Q: The target is V-set and transmembrane domain-containing protein 5: MGSPEDAQDKHMRWARGSAGQGVSLYIPQSAINATVEEDILLSVEYSCHGVPTIVWRYTSNWGVQKIVEWKPGTQANISQSHKDRVCTFDNGSIQLFSVGVRDSGYYVITVTESLGSSQFGTIVLHVSESTTEEIELQDVEC

The starting nanobody, numbered sequentially like the target, is: DVQLQASGGGSVQAGGSLRLSCVASQNISKFFLLGWYRQVPGSQRERVALIVDIYILYAGSVEGRFTISRDNAKNSIYLQMNNLKPEDSAVYYCRAITLDDYWGQGTQVTVSS

Here is the predicted structure of the unmutated complex.
């Protein structure tokens, strides 16, 4: 009885020539509602060949800006606008600390493998003001 | 290494229409952000219309009058501008983002009353 084949193994067999399979990117929750001062996790999972470069960008009515860039396993290059407000995870996720209404917008992750294949996905964040008490969410470790 | 060539600007009377085109030197399906910005002298560039992944965003001042679209086969993005007003006069720039942030050279739109 044979073992189930790895889905990546079948995908690799289809990529003839020097180009391997592309990047896989999964976003469990692509829309998040939060209230001011919450810490929120922008959660993703990816797979690719080798160690990729991961970039998160933020797009809103006020502009487009890079939040952070890193290779998993190395120190992240966090933009000045998000210094001390962001941490990164090896699976490509980031935590935003203490969000405000101005953090509402489109958060785009790009995962680029060393051979140049890339994939992107978007999480939409809506942050509302609260006039009532909030139940504090469990802290997420970096 | 990505070049964006904007065209389609010109002069038109208020109430008229124009269609801007931007042709990319590479496959635009790889860009997560494609869009149009505009600038009048002495001001910062302002967002007009964006495609961000599957989402389309418009500035409030142009919503309902302008339509952004793309044609991946022609590596092009478009801005259909209807019911133009004098305040729409500006240099219009296309933008594309993947790993890097690329801008076209701009095309002038002039709307006279």
């Amino acid at each position: 009885m044979g073992s189930p084949e790895d889905a990546q193994d079948k995908h690799m067999r289809w990529a003839r020539g020097s180009a391997g399979q592309g990047v896989s990117l999964y976003i469990p929750q692509s829309a998040i509602n939060a209230t001011v001062e919450e810490d929120i996790l922008l959660s993703v999972e990816y797979s690719c060949h080798g160690v990729p470069t991961i970039v998160w960008r933020y797009t809103s009515n006020w502009g487009v800006q890079k939040i952070v860039e890193w290779k998993p396993g190395t120190q992240a290059n966090i933009s000045q606008s998000h210094k001390d407000r962001v941490c990164t995870f090896d699976n490509g996720s980031i935590q935003l600390f203490s969000v405000g209404v101005r953090d509402s917008g489109y958060y785009v992750i790009t995962v680029t493998e060393s051979l140049g294949s890339s994939q992107f996905g978007t999480i939409v964040l809506h942050v509302s003001e609260s006039t009532t008490e909030e139940i504090e969410l469990q802290d997420v470790e970096c | 290494d990505v070049q964006l060539q904007a065209s389609g600007g010109g002069s038109v009377q208020a109430g008229g229409s124009l269609r801007l085109s931007c042709v990319a030197s590479q496959n635009i399906s790889k860009f997560f952000l494609l869009g149009w910005y505009r600038q009048v002298p002495g001001s910062q560039r302002e967002r007009v219309a964006l495609i961000v992944d599957i989402y389309i965003l418009y500035a409030g001042s142009v919503e309902g009058r302008f339509t952004i679209s793309r044609d991946n086969a022609k590596n092009s993005i478009y801005l259909q501008m209807n019911n133009l007003k004098p305040e729409d006069s500006a240099v219009y720039y296309c933008r594309a983002i993947t790993l890097d942030d690329y801008w076209g050279q701009g095309t002038q739109v002039t709307v006279s009353s």

A: All structures here, and the binding outcomes judged from them, are computed rather than measured.

Q: Do the binder substitutions F32I and D53F weaken the interaction?

A: Yes, the predicted interaction weakens greatly. Binder F32 in CDR1 rests against target R57, V108 and F120, while D53 in CDR2 meets target F120 and hydrogen-bonds to T122. The variant has no reliable placement, perhaps from losing the ring, the hydrogen bond or both.

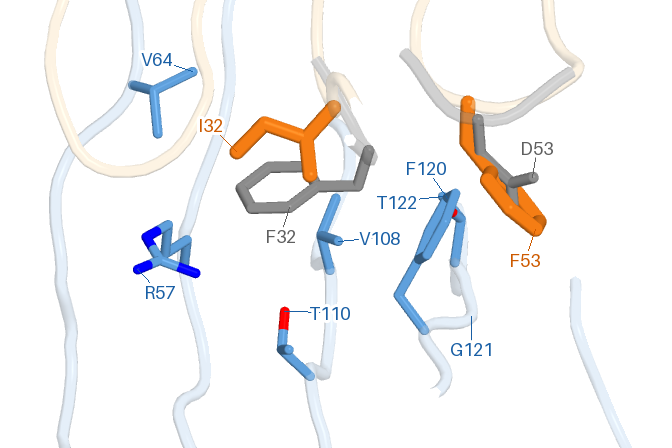
F32I and D53F near target R57, V108, F120 and T122, with old side chains gray, new ones orange and target residues blue. Each close-up shows one of several predicted models, with close polar atoms joined by dashes; the discussion ignores those that don't recur across predictions.

Q: Is F32Y with Y55K affinity-enhancing, affinity-reducing or neutral?

A: Strongly affinity-reducing in the prediction. Binder Y55 in CDR2 lies against target Y106, T122 and V124. Lysine brings charge to that uncharged patch, and tyrosine adds a hydroxyl at 32. Either could explain why no clear pose emerges.

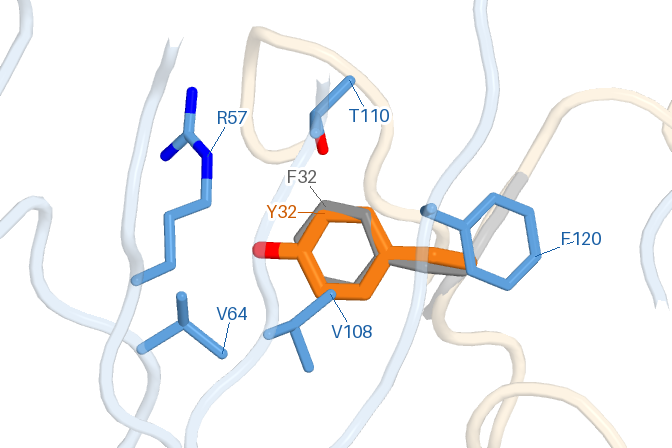
F32Y beside target R57, V108 and F120.

Q: If we swap in K30R, does the binder hold on any differently?

A: Not really; the predicted hold is about the same. Both positive side chains at this CDR1 position only graze target F120. The starting design remains the running best.

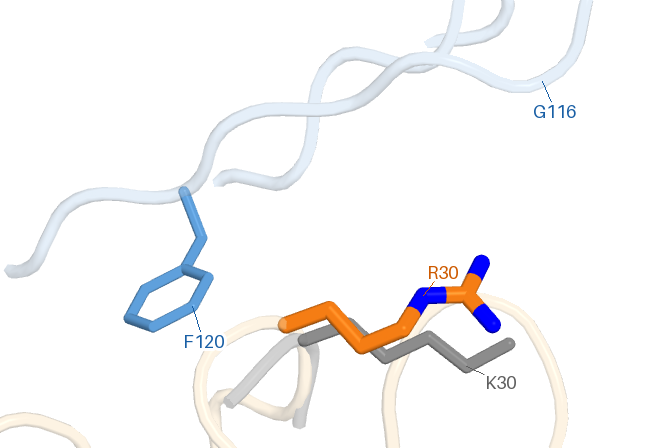
K30R near target G116 and F120.

Q: After F31H and Y55R, does the binder attach better?

A: No, it is predicted to attach far less well, with no dependable pose. Binder F31 in CDR1 only brushes target F120, whereas Y55 is well engaged. Arginine may suit the patch at target Y106 and V124 poorly, but the more polar histidine could also matter.

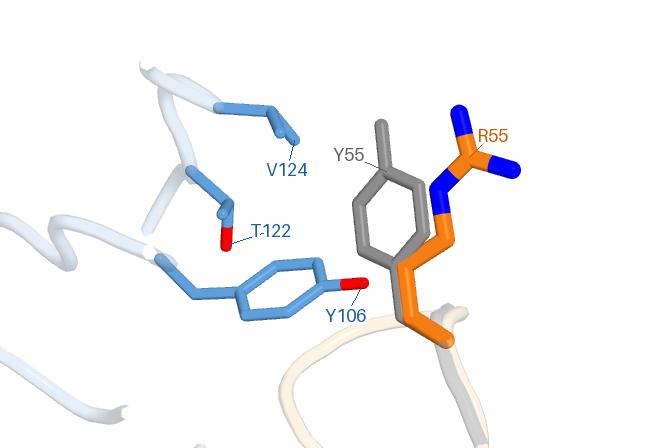
Y55R laid onto the earlier pose, with target Y106, T122 and V124.

Q: Does F32R with D100N improve binding?

A: No, predicted binding is much worse and the placement uncertain. Arginine would put a positive charge where binder F32 meets the positive target R57. Binder D100 in CDR3 has no consistent target contact, though losing its charge could contribute.

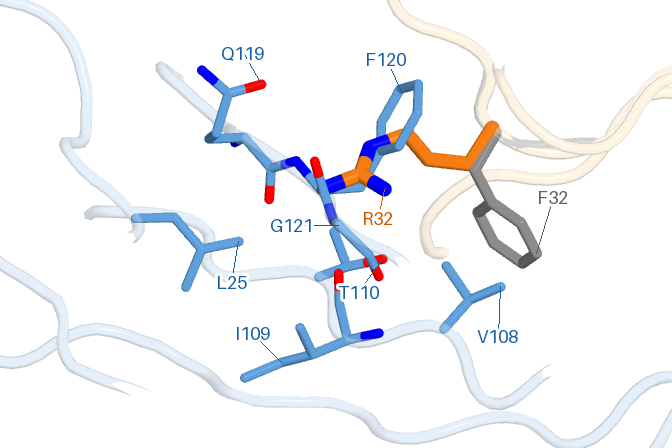
F32R laid onto the earlier pose, with target V108, T110 and F120.

Q: What does F31P do to the interaction?

A: It loosens the modelled interaction severely, leaving no trustworthy pose. Binder F31's slight contact with target F120 does not explain that. Proline restricts the backbone and may distort CDR1 right beside F32.

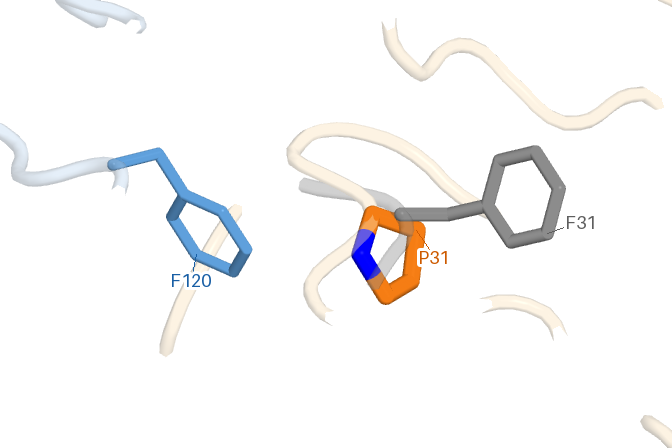
F31P laid onto the earlier pose, with target F120.

Q: Do L33F and Y55W weaken the interaction?

A: Yes, the prediction is far weaker, with no settled placement. Binder L33 in CDR1 sits against target V64, and Y55 against target Y106, T122 and V124. Both side chains grow, so crowding at either site is plausible.

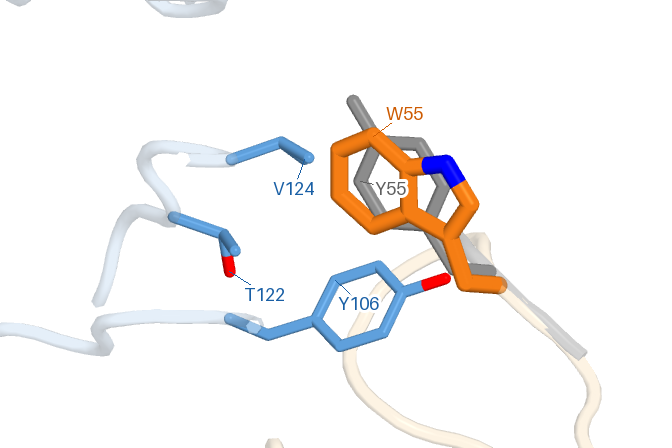
Y55W beside target Y106, T122 and V124.

Q: How would you classify S29V for affinity?

A: Neutral, as predicted. Serine and valine at this CDR1 position both merely skim target F120, so the extra hydrophobic surface apparently finds little to cover. The running best stays.

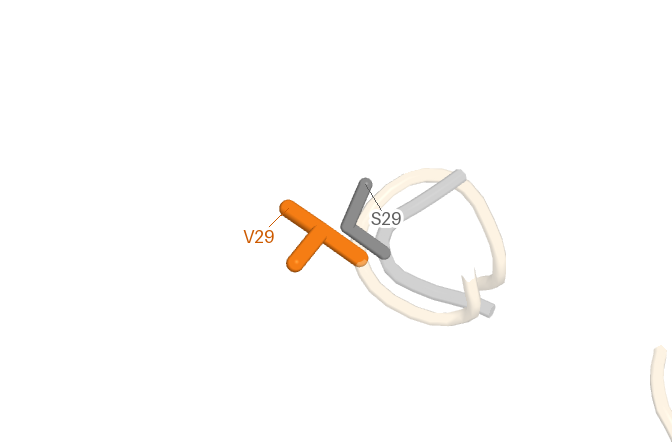
S29V, with no target residue close enough to draw.

Q: With D53S and Y55F swapped in, does the hold change?

A: Yes, the binder is predicted to lose much of its hold, and its pose is unclear. Serine may be too short to reproduce D53's hydrogen bond to target T122. Phenylalanine keeps the ring facing target Y106 but drops the hydroxyl. This step cannot separate the two effects.

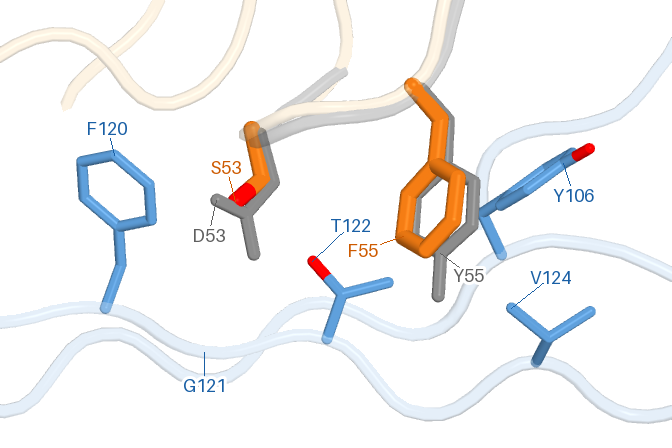
D53S and Y55F laid onto the earlier pose, with target Y106, F120, T122 and V124.

Q: Does the binder attach better after L57Y and L99S?

A: No, modelled attachment is far poorer, without a reliable pose. Binder L57 in CDR2 leans on target Y106, and L99 in CDR3 on target T112. Tyrosine could crowd the first site, while serine removes hydrophobic surface from the second.

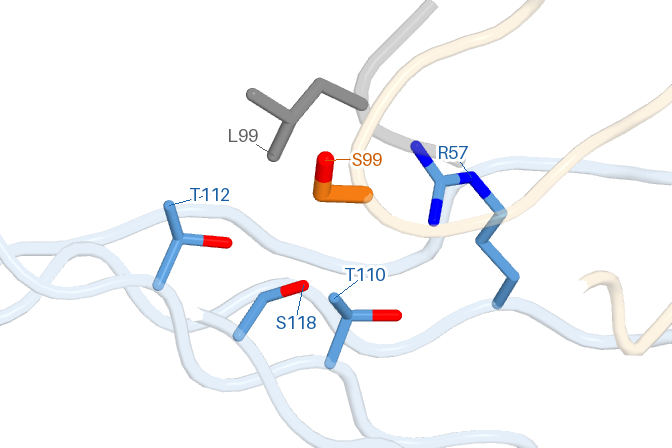
L99S near target R57, T110, T112 and S118.

Q: Does T98L improve binding?

A: Yes, predicted binding improves. Binder T98 in CDR3 only grazes target R57. Leucine settles against target S118, and its backbone hydrogen-bonds to R57. The longer side chain probably seats the loop more closely. This variant becomes the running best.

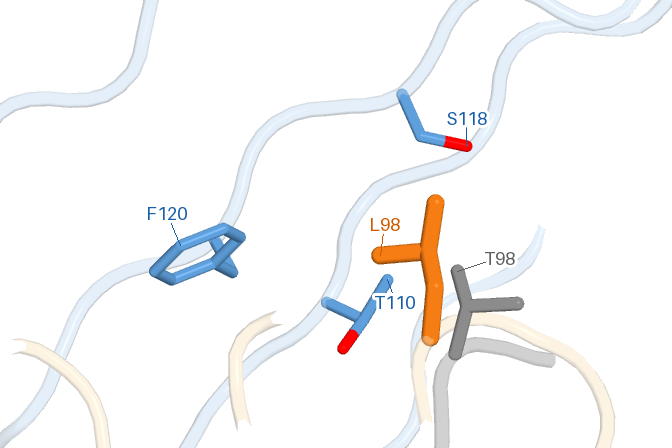
T98L beside target T110, S118 and F120.

Q: What do F32V and L50I do to the interaction?

A: They loosen it sharply in the prediction, and no firm placement remains. Valine probably cannot span target R57, V108 and F120 as F32 does. Binder L50 in CDR2 hardly reaches target T59, but isoleucine's different branching may also play a part.

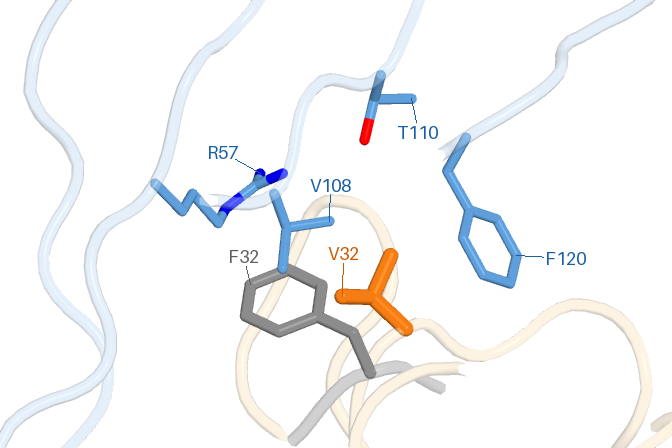
F32V near target R57, V108 and F120.

Q: Do V52L and I97M weaken the interaction?

A: No, the predicted interaction tightens. In CDR2, binder V52 touches target T59, and leucine extends that contact to Y106 and V108. In CDR3, I97 only brushes target R57 and V64, whereas flexible methionine nestles against both. Each seems to fill spare room, though their shares are unknown. Both join T98L in the running best.

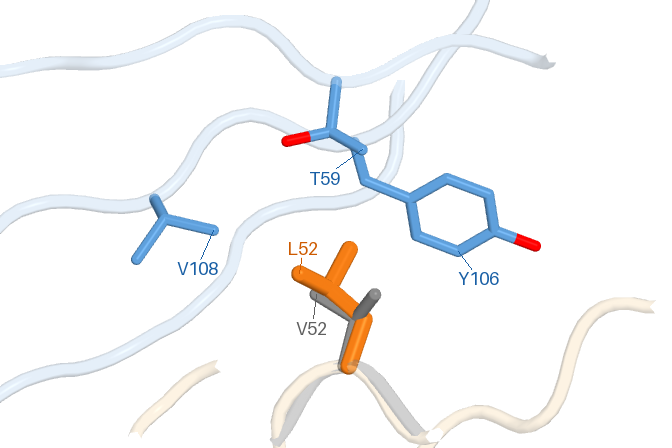
V52L with target T59, Y106 and V108, the old binder laid onto the new pose.

Q: Is L52W affinity-enhancing, affinity-reducing or neutral?

A: Strongly affinity-reducing, by prediction. Tryptophan still meets target T59, Y106 and V108, but the binder shifts. Its D53 loses contact with target F120 and T122, including a hydrogen bond to the T122 backbone. The site seems to fit valine or leucine but not so large a ring, and L52 stays.

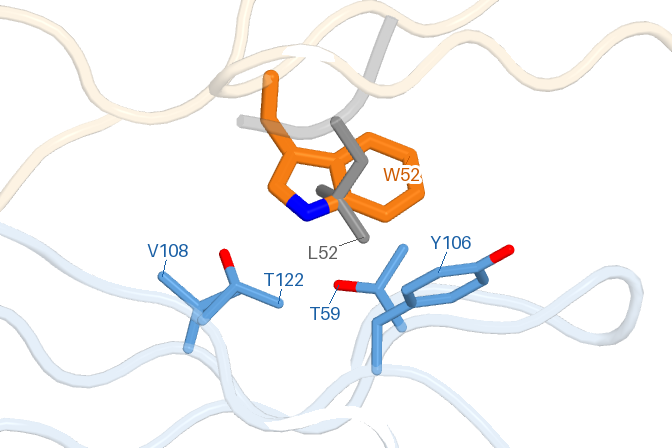
L52W among target T59, Y106, V108 and T122.

Q: If we swap in F31K and F32L, does the binder hold on differently?

A: Yes, its predicted hold is much weaker. It adopts another pose, in which neither new residue keeps a consistent target contact. F31's light touch on target F120 is gone, as is F32's contact with target R57, V108 and F120. The added charge, the lost rings or both could be responsible.

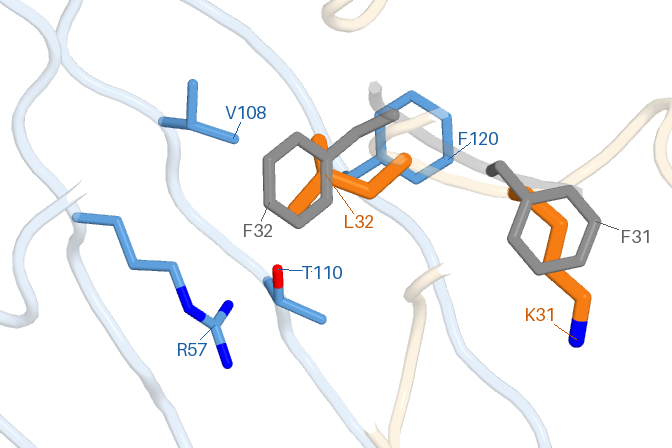
F31K and F32L near target R57, V108 and F120.

Q: After F32L and I56Y, does the binder attach better?

A: No, it is expected to attach far less well, with no dependable pose. Binder I56 in CDR2 makes no lasting target contact, so suspicion falls on losing F32's flat ring from target R57, V108 and F120. Tyrosine could still disturb CDR2.

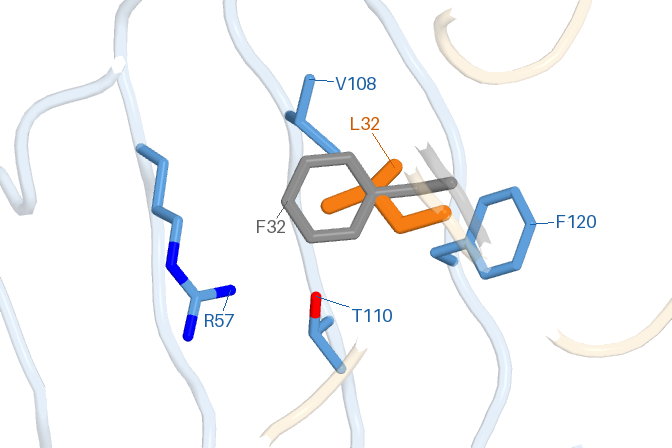
F32L beside target R57, V108 and F120.

Q: Which design is best overall?

A: The one carrying V52L, I97M and T98L, predicted to bind far better than the start, with a confidently modelled interface: DVQLQASGGGSVQAGGSLRLSCVASQNISKFFLLGWYRQVPGSQRERVALILDIYILYAGSVEGRFTISRDNAKNSIYLQMNNLKPEDSAVYYCRAMLLDDYWGQGTQVTVSS

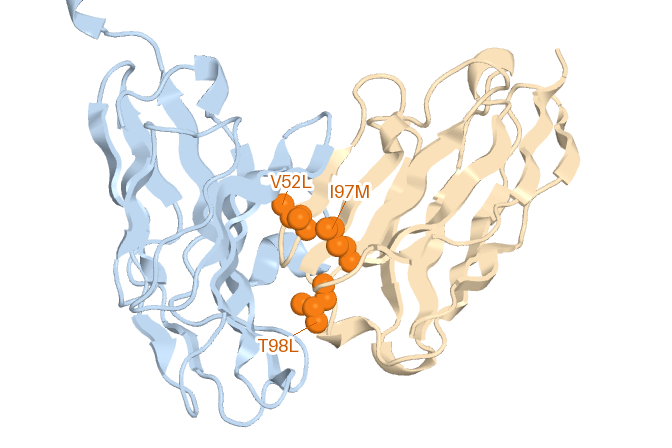
The final complex, with the target pale blue, the binder pale orange and the changed side chains as orange spheres.

Q: What does this target want from a binder?

A: The predictions favor covering its strand surface with closely fitting, mostly hydrophobic side chains. Aromatic binder F32 lies on target R57, V108 and F120, and Y55 on target Y106, T122 and V124. Every variant altering either fares much worse, although each also carries a second substitution.

Medium-sized nonpolar residues suit the neighboring sites: binder L52 against target T59, Y106 and V108, L57 against Y106, M97 against R57 and V64, and L98 against S118. Polar anchors complete the interface. Binder D53 hydrogen-bonds to the side chain and backbone of target T122, and framework R47, never varied, to target N61 and the S60 backbone.

The predictions favor modestly lengthening side chains that already come close, as at binder positions 52, 97 and 98, while the substitutions at 29 and 30 make little difference. They argue against tryptophan at 52, proline at 31 and, less directly, replacing F32, D53 or Y55.